# Designing a nanobody against N-(5'-phosphoribosyl)anthranilate isomerase

The target is N-(5'-phosphoribosyl)anthranilate isomerase from Flavobacteriales, an enzyme of tryptophan biosynthesis.

Target sequence, possibly one domain of the protein: MVIKVCGLNDINNINQLMNLNLDLMGLIFYNKSPRFFDLNFLPKSTKKYVGVFVNESIEVIKNKVRKYNLEYVQLHGDESKDFCEEISAFCKVIKAFRIDENFKMSETEIYSNHCKYYLFDTLTKSYGGSGEKFNWDVLLNYNHKKEFILSGGISLESTKEIVNIKKKLPKLIGIDINSKFEIIPGLKNTEKIKKFIKSIK

Starting nanobody (VHH): QVQLVESGGGLVQAEGSLRLSCLVSGDISRIYRMGWYRQAPGKQREFVARIYILGITRYADSVRGRFTISKDNSKKTLYLQMGSLQPEDTAVYYCRLLSGGLYWGQGTQVTVSS

The site is mostly loops, taking in target Asn9 and Asp10, much of Asn31 to Asn40, and Ile183 to Leu187, while helices contribute Asn12 and Lys67. Numbering is sequential along each chain and follows no antibody scheme.

All structures and binding outcomes here are computed predictions, not measurements. Each mutant is made from, and compared with, the best design so far, called the parent.

## 1. Arg50Asn

Q: How does Arg50Asn, in the binder's CDR2, fare?

A: It scores below the parent and is dropped. Arg50 hydrogen-bonds to the backbone and side chain of target Asn9 and forms a salt bridge with target Asp38. Asparagine, neutral and probably too short, keeps no lasting contact.

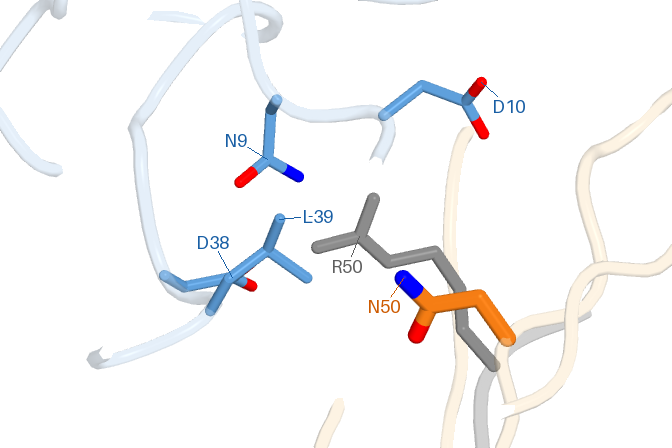
Binder Arg50Asn, with the old side chain in gray, the new in orange, and target Asn9, Asp10, Asp38 and Leu39 in blue. Dashes in these pictures mark polar contacts in a single prediction; the text goes by what most predictions agree on, which may be fewer bonds.

## 2. Tyr52Gly

Q: What does Tyr52Gly do in CDR2?

A: It is expected to hurt greatly, so the parent stays. Tyr52 hydrogen-bonds to target Asp10 and rests against target Ile184 and Leu187. Glycine has no side chain for either role, and the mutant cannot be placed reliably on the target.

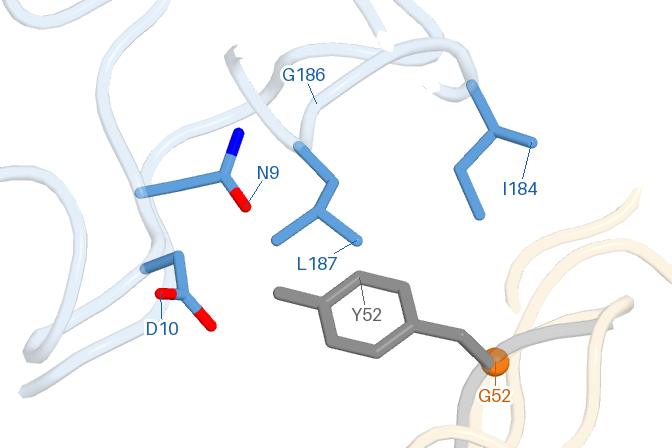
Binder Tyr52Gly, laid onto the parent's pose, with target Asp10, Ile184 and Leu187.

## 3. Gly100Ser

Q: How does the CDR3 mutant Gly100Ser compare?

A: It scores about level with the parent and is not kept. Either residue only grazes target Lys32. Binder Tyr32 gains contact with target Pro34 as binder Leu98 loses it, and binder Arg33 and Arg50 lose hydrogen bonds to target Asn9, with little net effect.

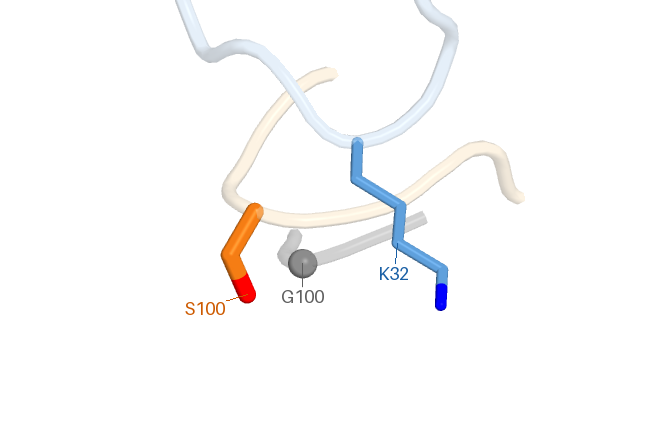
Binder Gly100Ser with target Lys32.

## 4. Tyr32Asn

Q: What comes of Tyr32Asn in CDR1?

A: The mutant is a better predicted binder and becomes the parent. Tyrosine lies against target Pro185, whereas asparagine only brushes target Ile184 and Pro185. A smaller polar residue may suit this spot, but the contacts do not explain the gain.

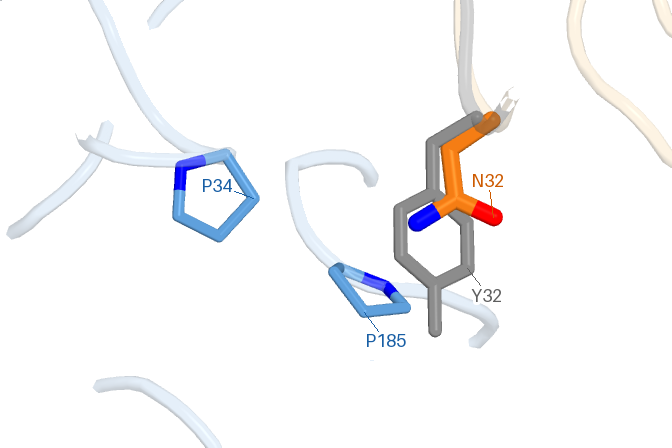
Binder Tyr32Asn with target Pro34 and Pro185.

## 5. Arg33Leu

Q: What is the effect of Arg33Leu, also in CDR1?

A: The calculation strongly disfavors it, and Arg33 stays. Arginine hydrogen-bonds to target Asn9 and the backbone of target Phe36, and pairs its charge with target Asp38. Leucine's nonpolar side chain can do none of this, the likely cause of the drop. Binder Arg50 also loses a hydrogen bond to target Asn9, and binder Ile53 loses its packing against target Ile184.

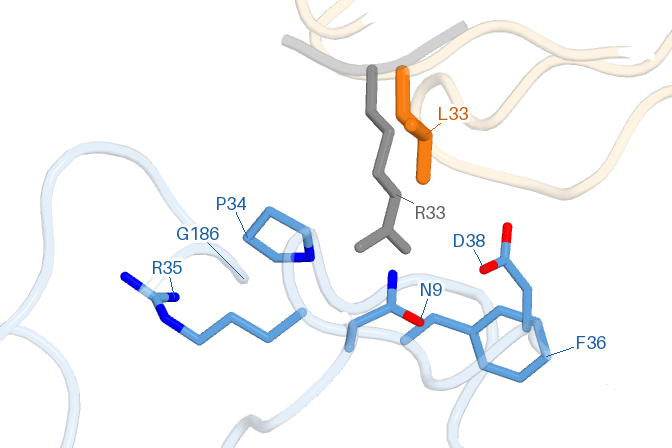
Binder Arg33Leu with target Asn9, Phe36 and Asp38.

## 6. Gly101Tyr

Q: Where does the CDR3 mutant Gly101Tyr stand?

A: It is a poorer predicted binder and is set aside. Glycine skims target Asn31 and Lys32, while tyrosine packs against that lysine. Binder Asn32 and Arg33 gain contacts with target Pro185 and Pro34, respectively, but hydrogen bonds from binder Arg33 to target Asn9 and binder Gln44 to target Lys67 disappear. These losses, or reduced loop flexibility, may outweigh the added packing.

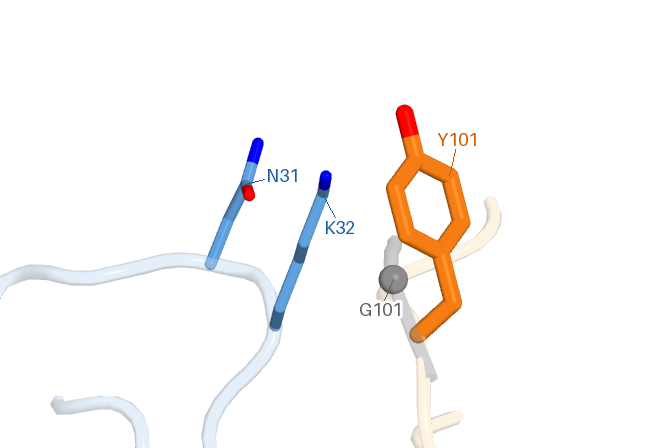
Binder Gly101Tyr with target Asn31 and Lys32.

## 7. Tyr52Phe

Q: What happens with Tyr52Phe in CDR2?

A: It scores far below the parent, which is retained. Phenylalanine keeps the ring that meets target Ile184 and Leu187 but lacks the hydroxyl that bonds to target Asp10. That polar group may matter, although the mutant's modelled position is too uncertain to show why.

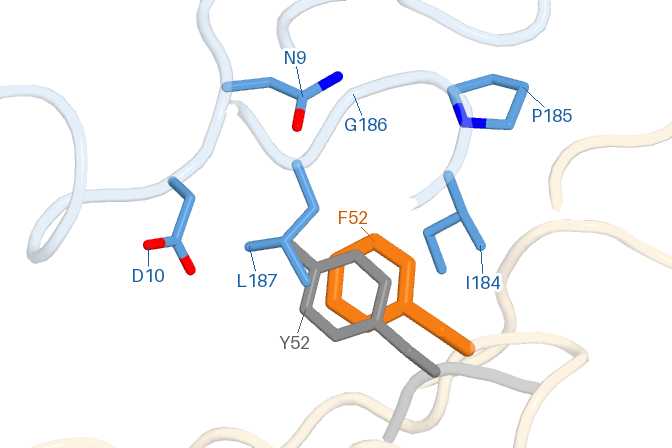
Binder Tyr52Phe with target Asp10, Ile184 and Leu187.

## 8. Arg50Asn

Q: How does Arg50Asn fare in a parent carrying Tyr32Asn?

A: It is strongly disfavored by the calculation and discarded. The hydrogen bonds to target Asn9 and the salt bridge to target Asp38 vanish again, and binder Leu102 also loses contact with target Asn31. Both parents appear to rely on arginine's reach and charge.

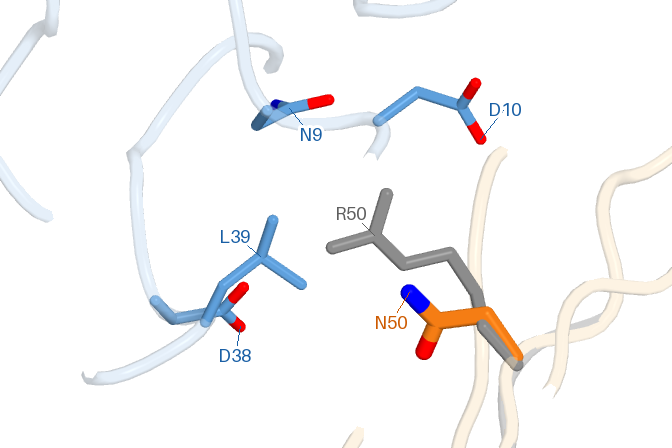
Binder Arg50Asn with target Asn9, Asp10, Asp38 and Leu39.

## 9. Leu98Trp

Q: What does Leu98Trp do in CDR3?

A: It is expected to help and is carried forward. Leucine sits against target Pro34 and Phe36. Tryptophan instead spreads along target Lys32, Ser33 and Pro34 and hydrogen-bonds to the backbone of target Asn31 and Ser33. A broad ring bearing an NH donor plausibly suits this loop. Meanwhile, binder Arg33 trades its hydrogen bond to target Asn9 for one to the backbone of target Pro34.

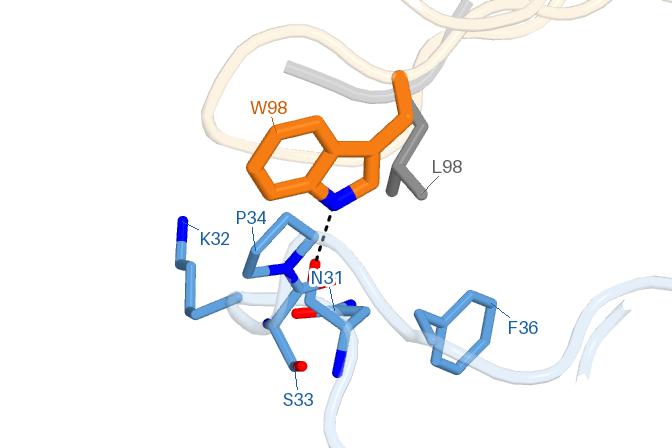
Binder Leu98Trp with target Asn31, Lys32, Ser33, Pro34 and Phe36.

## 10. Tyr52Met

Q: How does the CDR2 mutant Tyr52Met compare?

A: It is a much poorer predicted binder and is not kept. Methionine still meets target Ile184 but loses tyrosine's contacts with target Asp10 and Leu187, and binder Trp98 no longer packs against target Lys32. A flexible chain seems a poor substitute for the ring and its hydroxyl.

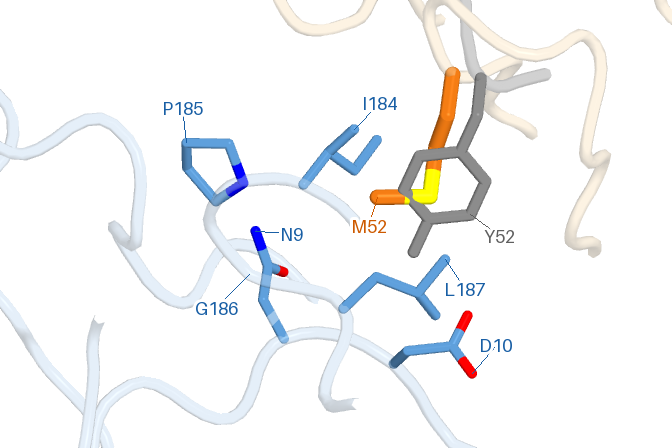
Binder Tyr52Met with target Asp10, Ile184 and Leu187.

## 11. Tyr52Trp

Q: What comes of Tyr52Trp at the same position?

A: The calculation favors it, making it the new parent. Tryptophan keeps the packing against target Ile184 and Leu187 and extends it to target Asn9 and Gly186. The hydrogen bond to target Asp10 goes, as does one from binder Arg50 to target Asn9. The Asp10 bond is therefore dispensable here, perhaps because the larger ring compensates in a way phenylalanine cannot.

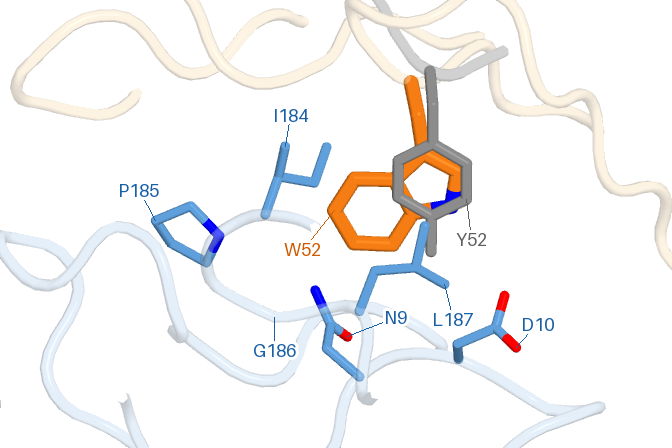
Binder Tyr52Trp with target Asn9, Asp10, Ile184, Gly186 and Leu187.

## 12. Trp98Asp

Q: What is the effect of Trp98Asp in CDR3?

A: It is expected to hurt badly, so Trp98 remains. Aspartate lacks the ring that covers target Lys32 to Pro34 and the donor for backbone hydrogen bonds to target Asn31 and Ser33. These losses are the likely cause, though the prediction gives no dependable binding arrangement to inspect.

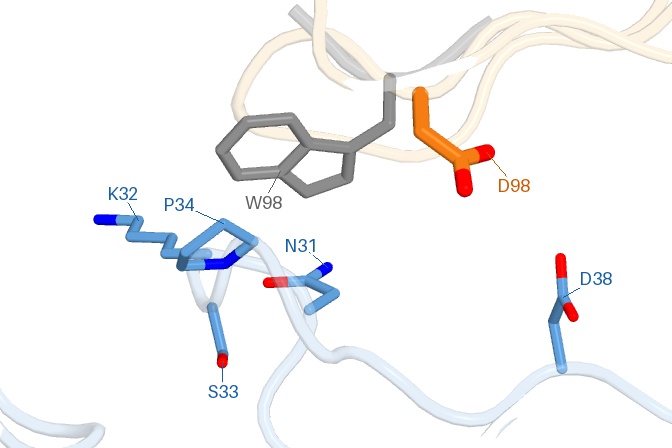
Binder Trp98Asp with target Asn31, Lys32, Ser33, Pro34 and Asp38.

## 13. Ile53Thr

Q: Where does the CDR2 mutant Ile53Thr stand?

A: Predicted binding is essentially unchanged, and the parent stays. In this parent Ile53 makes only glancing contact with target Ile184, and threonine does likewise. That marginal role probably explains why a more polar residue is tolerated.

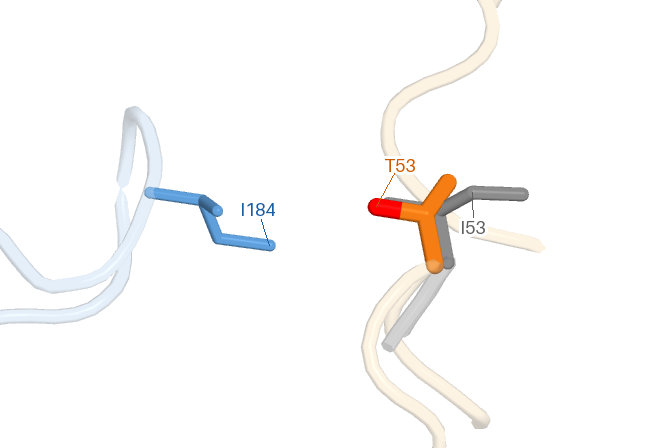
Binder Ile53Thr with target Ile184.

## 14. Arg96Ser

Q: What happens with Arg96Ser in CDR3?

A: The mutant scores above the parent and replaces it. Arginine packs against target Asp38 and forms a salt bridge with it, while serine has no persistent target contact. Elsewhere, binder Trp52 gains packing and a hydrogen bond with target Asp10, and binder Gln44 bonds to target Lys67. Binder Arg33 and Arg50 already pair with Asp38, so removing another arginine may ease crowding of positive charge and let the interface settle.

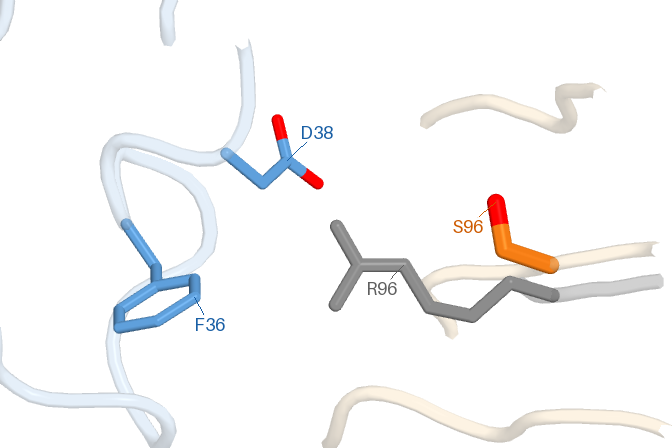
Binder Arg96Ser with target Phe36 and Asp38.

## 15. Trp52Ile

Q: How does Trp52Ile fare in CDR2?

A: It is a far poorer predicted binder and is dropped. Tryptophan spans target Asn9, Asp10, Ile184, Gly186 and Leu187 and hydrogen-bonds to that aspartate. With isoleucine, the nanobody's placement becomes uncertain, suggesting that hydrophobicity alone is not enough here.

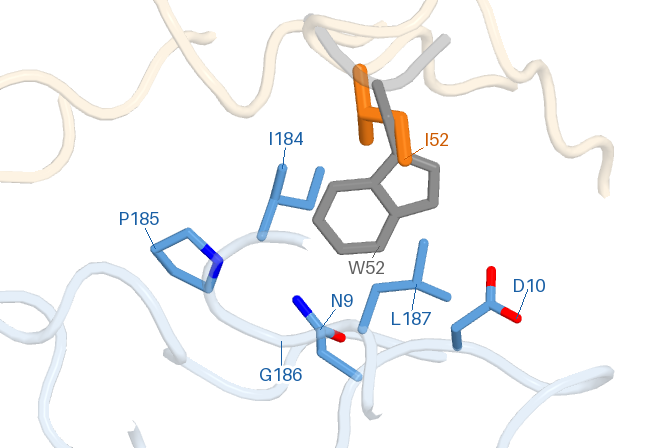
Binder Trp52Ile with target Asn9, Asp10, Ile184, Gly186 and Leu187.

## The best design and what the target wants

The best design carries Tyr32Asn + Tyr52Trp + Arg96Ser + Leu98Trp. It scores far above the starting nanobody, and its interface is predicted with confidence.

Final sequence: QVQLVESGGGLVQAEGSLRLSCLVSGDISRINRMGWYRQAPGKQREFVARIWILGITRYADSVRGRFTISKDNSKKTLYLQMGSLQPEDTAVYYCSLWSGGLYWGQGTQVTVSS

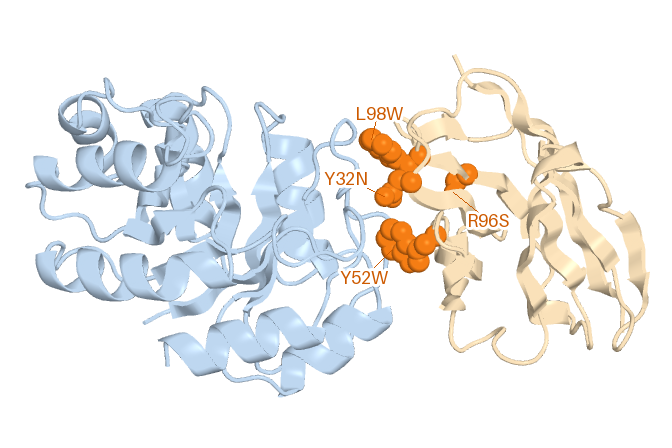
The final complex, with the target in pale blue, the binder in pale orange and side chains that differ from the start as orange spheres.

The predictions favor large aromatic side chains with a hydrogen-bond donor at binder positions 52 and 98. Trp52 links target Asn9 and Asp10 to the nonpolar patch around target Ile184 and Leu187, while Trp98 follows the target loop from Asn31 to Pro34. They also favor arginine at binder positions 33 and 50, pairing with target Asp38 and bonding to the target backbone.

Smaller polar residues are preferred at binder position 96 and at 32, where asparagine ends up hydrogen-bonded to the backbone of target Pro185. Binder Tyr37, Gln44, Arg45, Phe47, Leu54, Arg58 and Leu102 complete the interface but are untested, and the modest changes at binder positions 53 and 100 make little difference.

In the binder, the predictions disfavor leucine at 33, asparagine at 50, aspartate at 98, tyrosine at 101, and glycine, phenylalanine, methionine or isoleucine at 52. They also favor leaving target Asp38 to binder Arg33 and Arg50, without a further arginine at 96.